# A minibinder on the strands of a Radiobacillus SpoOB domain protein

The surface this binder covers is built mostly from β-strands, with hydrophobic side chains set among serines, threonines and glutamates, and loops along the border. It belongs to the SpoOB alpha-helical domain-containing protein from Radiobacillus. The binder has 66 residues and lays its first helix across these strands.

Target sequence: MKDEEKIVELLSFYRHDWLNDLQLLMGYASMGKMDKVRDKIEAAIEAAKMERRISNLNMSKTALWVISFNWYHSNFRLTFSVFKDYGNLSMFDESIHKQAVEFVQVLERCSDEMEMYEGTFLIQPFNEERTEVILSFQGKFSEEESLRSALDTPDLENVIVEKEEEEIMTCSMSWICDSK

Starting binder sequence: SLYFTRREAIDFHEASQSAISGDEEGLRRVLKRLSPESFEKFIELAKENLDPDQVEFIKEEYEKVR

Computed backbone of the complex, before any changes:
Amino acid sequence: MKDEEKIVELLSFYRHDWLNDLQLLMGYASMGKMDKVRDKIEAAIEAAKMERRISNLNMSKTALWVISFNWYHSNFRLTFSVFKDYGNLSMFDESIHKQAVEFVQVLERCSDEMEMYEGTFLIQPFNEERTEVILSFQGKFSEEESLRSALDTPDLENVIVEKEEEEIMTCSMSWICDSK
Amino acid sequence: SLYFTRREAIDFHEASQSAISGDEEGLRRVLKRLSPESFEKFIELAKENLDPDQVEFIKEEYEKVR
Repeated sequence: MKDEEKIVELLSFYRHDWLNDLQLLMGYASMGKMDKVRDKIEAAIEAAKMERRISNLNMSKTALWVISFNWYHSNFRLTFSVFKDYGNLSMFDESIHKQAVEFVQVLERCSDEMEMYEGTFLIQPFNEERTEVILSFQGKFSEEESLRSALDTPDLENVIVEKEEEEIMTCSMSWICDSK
Repeated sequence: SLYFTRREAIDFHEASQSAISGDEEGLRRVLKRLSPESFEKFIELAKENLDPDQVEFIKEEYEKVR
């Protein structure tokens, strides 16, 4: 796909989402539910702040992947939070992006197409000098041993698999980055 | 204090999203997993990043599961 065609596709996804938000706001306003209107606007502003923060870390491949994730996945959903909006993580972009893609591919192979998997992508301070990037997904995995085996690979760093409830697992990985 | 473990960061994000969306059951599920110390860290985070009504909602739901 040519760069221009890809950009137009991404703009179409983004336009569709903000038009859906506007339609919801018009619906609440027409029903006189102004508290719901305010709540939705505040949520949209917060989401825009998080997009700006992830975009400002010089991690273009990773940022694009995170922001666009939900447009290209049906039963995997991703939200993200950036608790630190300074620094330069460009040295880690390629590695994090490659591993994040692989991590999700492994989880998809172990997943049930009829189940929903909820994920988070987080960037937070690790200590005064380092930043932690976390990717996590939670959902139903009926084959626990197969999941653990598939995630036990040198291609993925710092993987943790935790059991929450019957068949509900949280799978996460993290990267510790120098933020200079 | 200023720093969160990986588990805390994941839990705090999930709890924040549940509080924003008004998901009582999702919020209580996370809050049940938090130690009192982790809950105090979460409340500090929530006061900085969430609306006062959402912070009060979190406190109310925590009383139901503590």

All structures here are computed, as is every verdict on whether a mutation strengthens, weakens or maintains binding. Each step mutates the running best, initially the starting design, and is compared with it.

## The first helix and the loop before it

Step 1 puts asparagine in place of the binder's Arg7, and the design ranks far lower. Arg7, in the first helix, forms salt bridges with the target's Glu162 and Glu164, whereas the variant has no reliable placement on the target. A short, neutral amide probably offers this acidic pair too little.

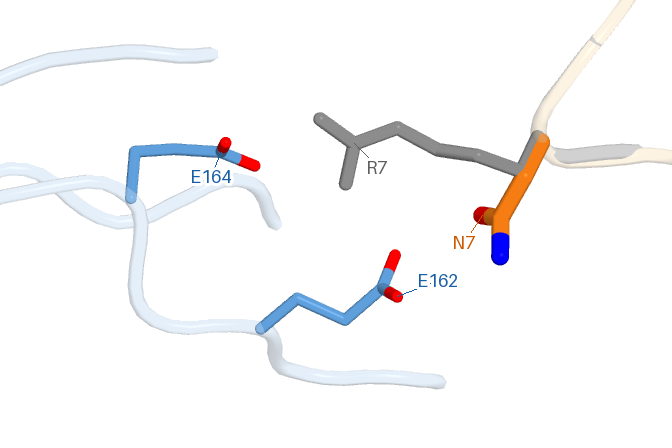
Asparagine in place of Arg7, overlaid on the earlier pose near Glu162 and Glu164, with the old side chain gray, the new one orange and target residues blue. The close-ups each come from a single predicted structure, whose polar contacts are dashed; the text follows the consensus of the predictions, so the two can differ.

Step 2 combines leucine in place of Ala9 with valine in place of His13, and predicted binding is much weaker. Ala9 only grazes the target's Leu122, Gln124 and Ile134. His13 hydrogen-bonds to the target's Thr79 and Ser81 and rests against Thr79, Phe80, Thr120 and Leu122. Valine's side chain cannot form such bonds, and leucine adds bulk, so either could explain why the model no longer settles on a binding mode.

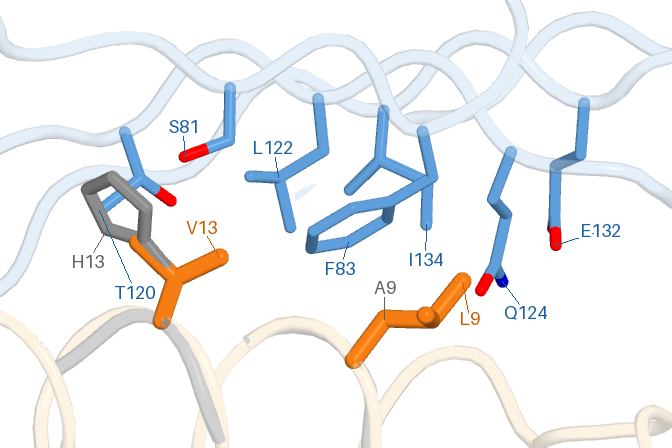
Leucine at 9 and valine at 13, overlaid on the earlier pose near the target's Ser81, Thr120, Leu122 and Gln124.

Step 3 tries valine alone in place of Ala9, which is predicted to be highly deleterious. Alanine's light contact might look like a gap to fill, yet with valine the placement becomes uncertain. There may be room for little more than a methyl group, and valine's β-branch also suits a helix poorly.

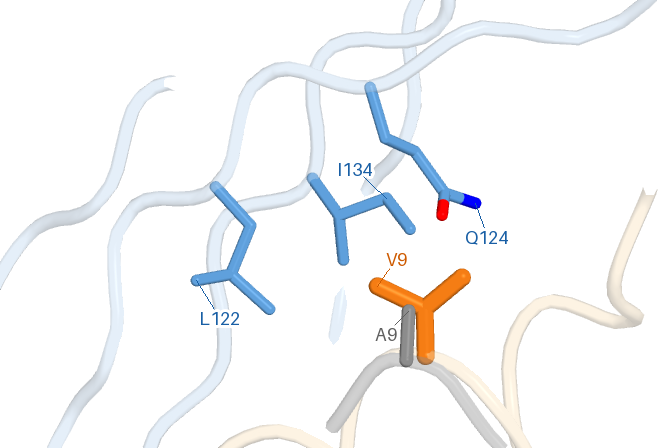
Valine in place of Ala9, with the target's Leu122, Gln124 and Ile134.

With leucine in place of Arg6, step 4 ranks far lower. This first-helix arginine lies against the target's Ile134, Ile160, Met173 and Ser174. It also hydrogen-bonds to the backbone of Asn158 and Ser172 and to the side chains of Ser172 and Ser174. Leucine yields no dependable complex, perhaps because its shorter, forked side chain cannot follow the same path.

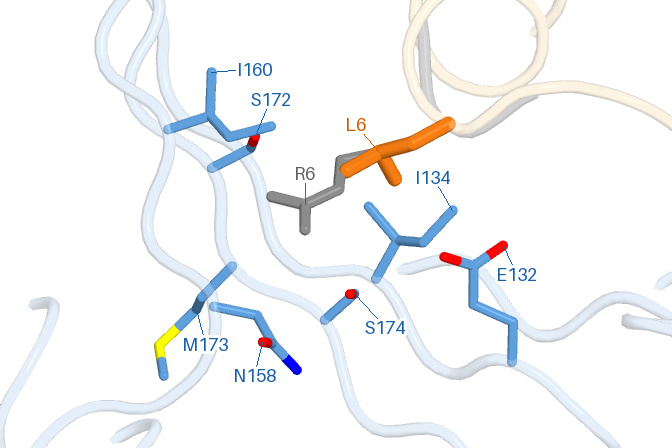
Leucine in place of Arg6, overlaid on the earlier pose near the target's Ile134, Ile160 and Ser172.

Step 5 pairs isoleucine in place of Tyr3 with leucine in place of Ala9, and is predicted to be very harmful. Tyr3, in the binder's opening loop, leans on the target's Pro125, Phe126 and Asn127. The variant finds no convincing position. Losing the ring may matter, but crowding at position 9 could be enough by itself.

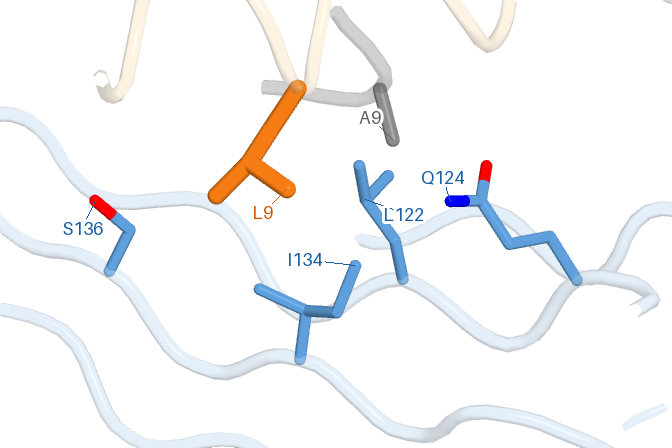
Leucine in place of Ala9, with the target's Leu122, Gln124, Ile134 and Ser136.

In step 6, asparagine in place of Arg7 comes with phenylalanine in place of Arg33, and predicted binding is far weaker. Arg33 reaches from the second helix to pair with the target's Glu164, so both positive partners of that glutamate disappear and the docking is left unresolved. Asparagine alone already ranks far lower, which leaves the phenylalanine's effect unknown.

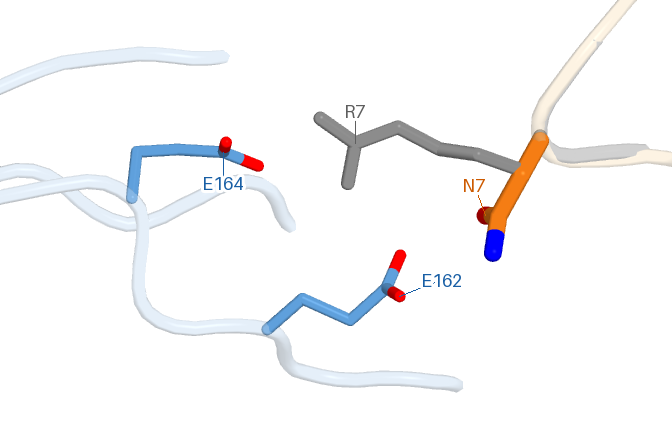
Asparagine in place of Arg7, overlaid on the earlier pose beside the target's Glu162 and Glu164.

Step 7 uses lysine in place of Arg7 and is predicted to be neutral, so the running best stays. Lysine makes no lasting contact with the target. Elsewhere, the binder's Ile10 loses touch with the target's Ile134, and the binder's Asn49 gains a hydrogen bond to the target's Arg53. Set beside asparagine, this suggests that positive charge near the glutamates matters more than fixed salt bridges.

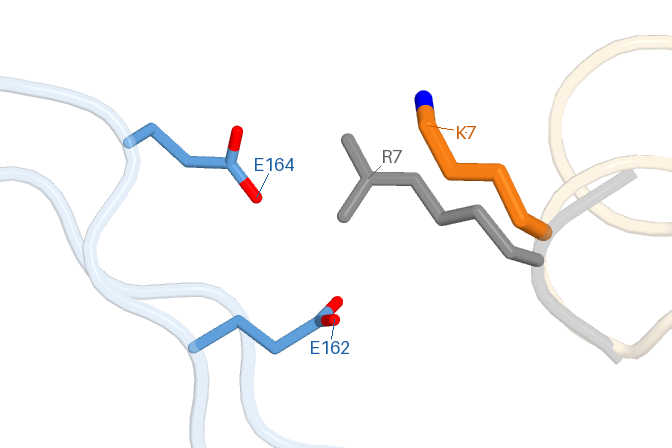
Lysine in place of Arg7, with the target's Glu162 and Glu164.

Glutamate in place of Arg7, in step 8, ranks far lower. No trustworthy arrangement emerges. A negative charge facing the target's Glu162 and Glu164 should be repelled, which fits the same electrostatic reading.

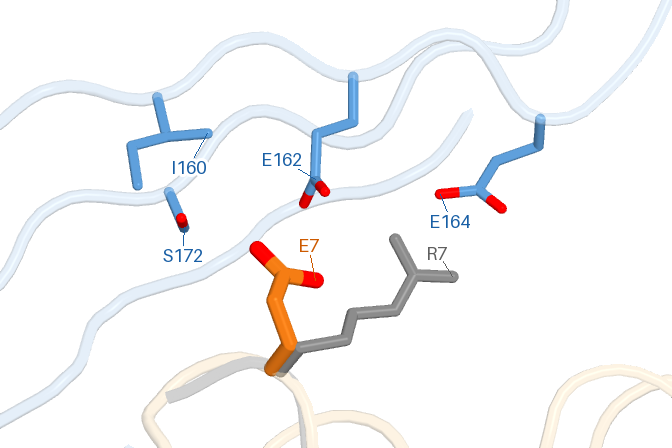
Glutamate in place of Arg7, overlaid on the earlier pose near the target's Ile160, Glu162 and Glu164.

Step 9 introduces leucine in place of Phe4 and glutamate in place of Arg6, a pair predicted to be strongly deleterious. Phe4, in the opening loop, hydrogen-bonds to the target's Gln124 through its backbone, which leucine could do in principle. Glutamate shortens position 6 and reverses its charge, making it the likelier cause of the uncertain placement, though the two effects are not separated.

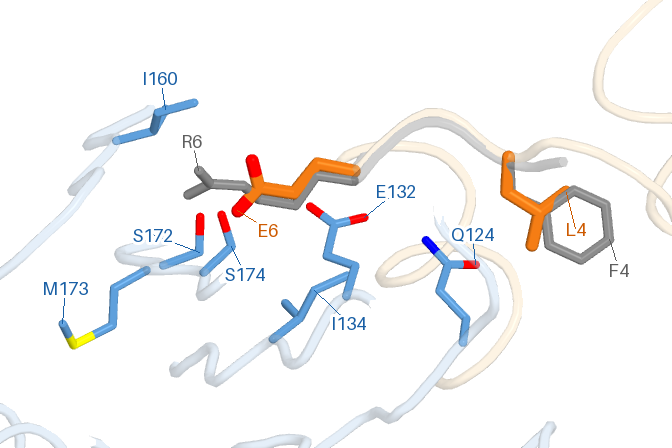
Leucine at 4 and glutamate at 6, overlaid on the earlier pose near the target's Gln124, Ile134 and Ser172.

## The third helix and the middle of the first

Step 10 brings phenylalanine in place of Leu45 and serine in place of Asp51. The design ranks higher and becomes the running best. Leu45, in the third helix, only brushes the target's Phe83, while the larger aromatic ring settles against it. Asp51, in a loop, sits near the target's like-charged Glu42, and serine removes that charge without forming a stable contact. Better packing, less repulsion or both may account for the gain.

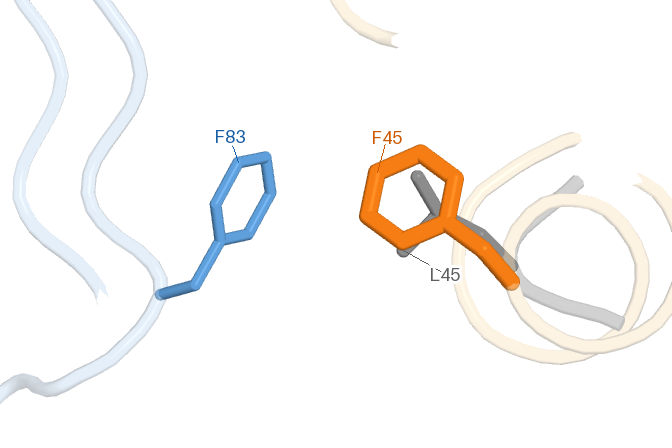
Phenylalanine in place of Leu45, with the target's Phe83.

Step 11, arginine in place of Glu14, is predicted to be beneficial and joins the running best. The glutamate, in the first helix, hardly reaches the target's Gln138. Arginine lies along Gln138 and hydrogen-bonds both to it and to the backbone of the target's Glu118. The salt bridge from the binder's Arg33 to the target's Glu164, seen in the starting design, also reappears. Arginine's reach and its positive charge near an acidic residue plausibly both help.

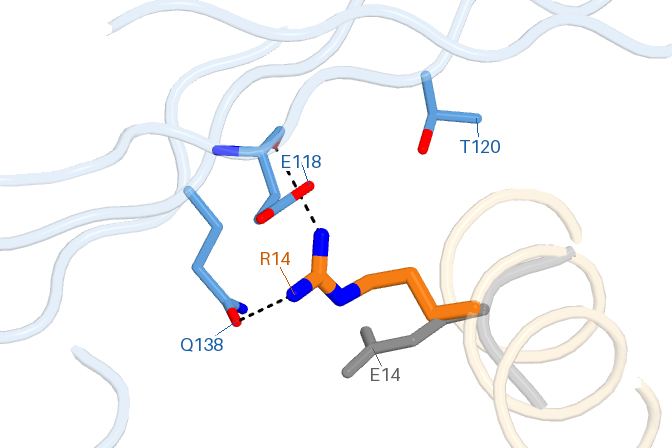
Arginine in place of Glu14, with the target's Glu118, Thr120 and Gln138.

## Loop and helix contacts across the site

Step 12 places arginine in the opening loop, in place of Tyr3, and predicted binding is weaker. Arginine keeps the contact with the target's Phe126 but loses Pro125 and Asn127. A flat ring seems to cover this target loop better than a flexible chain.

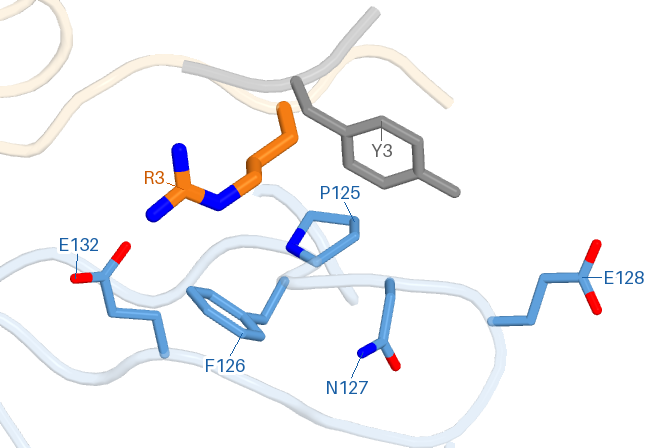
Arginine in place of Tyr3, with the target's Pro125, Phe126 and Asn127.

Methionine in place of Arg6, in step 13, is predicted to be harmless, and the running best keeps arginine. Methionine lies against the target's Ile134, Ile160 and Ser172 with none of arginine's hydrogen bonds. A long, unbranched side chain may therefore matter more here than charge. That would explain the contrast with leucine, although leucine was tried in the starting design, which may tolerate less.

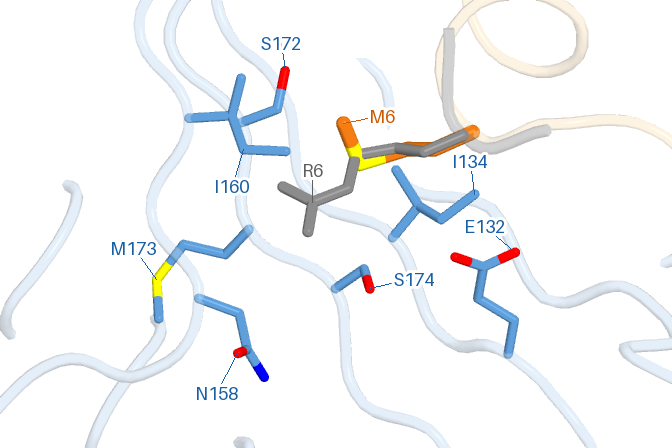
Methionine in place of Arg6, with the target's Ile134, Ile160 and Ser172.

Step 14 tests methionine in place of Phe45 and ranks about the same, leaving the running best unchanged. Persistent contact with the target's Phe83 disappears, as does the hydrogen bond from the binder's Arg14 to the target's Gln138. Neither appears essential. This hints that Ser51 contributes to the gain in step 10, without establishing it.

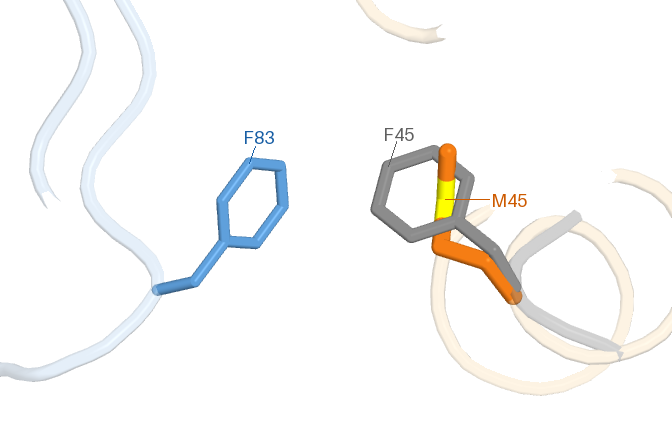
Methionine in place of Phe45, with the target's Phe83.

With serine in place of Tyr3, step 15 is predicted to be harmful. The small side chain just skims the target's Phe126, and a new contact between the binder's His13 and the target's Ser81 does not compensate. As with arginine, the cost probably comes from uncovering the target loop.

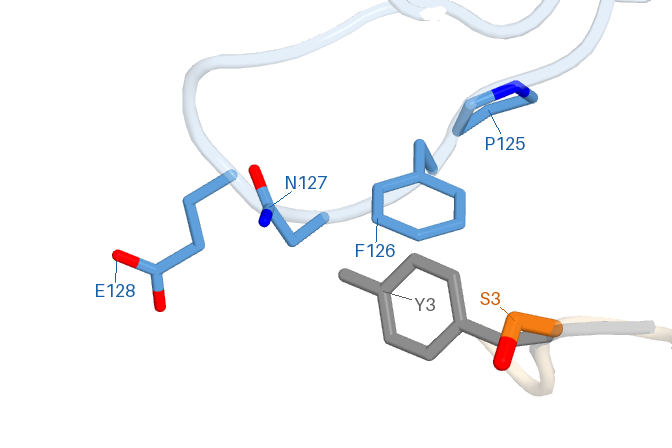
Serine in place of Tyr3, with the target's Pro125, Phe126 and Asn127.

Step 16 sets tyrosine in place of Arg14, and the design ranks lower. Tyrosine keeps the hydrogen bond to the backbone of the target's Glu118 and rests on that residue, while the binder's His13 gains a bond to the target's Thr120. Both contacts with Gln138 are lost, however. Since the hydrogen bond to Gln138 is dispensable in step 14, lost packing or lost positive charge is the likelier explanation.

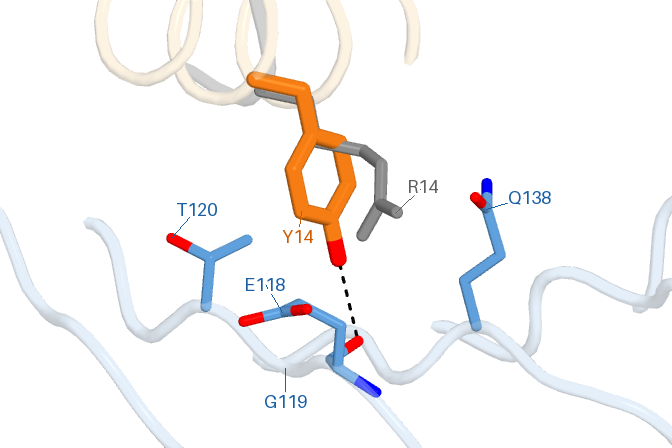
Tyrosine in place of Arg14, with the target's Glu118, Thr120 and Gln138.

Step 17 joins glutamate in place of Ala9 to valine in place of Ile10, and predicted binding is much weaker. Ile10 normally sits on the target's Ile134 and Ser136, but this variant has no well-defined position. Valine trims that contact surface, while glutamate brings bulk and charge to a seemingly tight spot. Their shares of the loss are unknown.

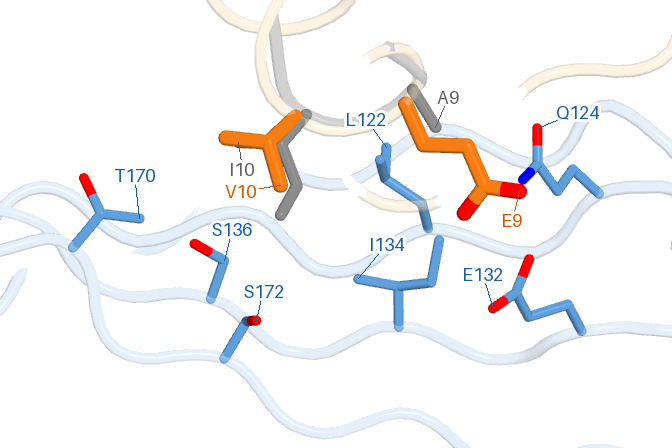
Glutamate at 9 and valine at 10, overlaid on the earlier pose near the target's Leu122, Ile134 and Ser136.

## The whole interface

The best design overall is that of step 11, carrying Arg14, Phe45 and Ser51. It ranks far higher than the starting design, and its interface is predicted with confidence.

Final binder sequence: SLYFTRREAIDFHRASQSAISGDEEGLRRVLKRLSPESFEKFIEFAKENLSPDQVEFIKEEYEKVR

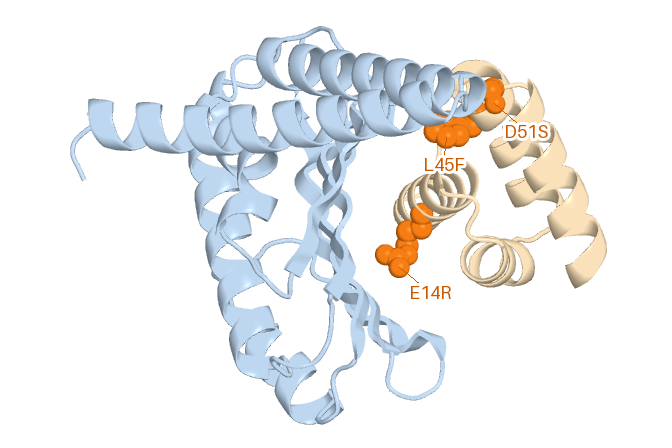
The final complex, with the target pale blue, the binder pale orange and the side chains that differ from the start as orange spheres.

The predictions favor an interface carried by the binder's first helix. Position 6 suits a long, unbranched side chain, arginine or methionine, over the target's Ile134 and Ile160. Position 7 needs a positive charge near the target's Glu162 and Glu164, and position 14 does best with arginine reaching toward the target's Glu118 and Gln138. Alanine is the safe choice at 9. The binder's Ile10, His13 and Arg33 are worth keeping for their contacts, though none is mutated alone.

At the edges, the predictions favor tyrosine at binder position 3 against the target loop around Phe126, and phenylalanine or methionine at 45 together with an uncharged serine at 51. They argue against added bulk at 9, leucine at 6, asparagine or glutamate at 7, arginine or serine at 3, and tyrosine or glutamate at 14.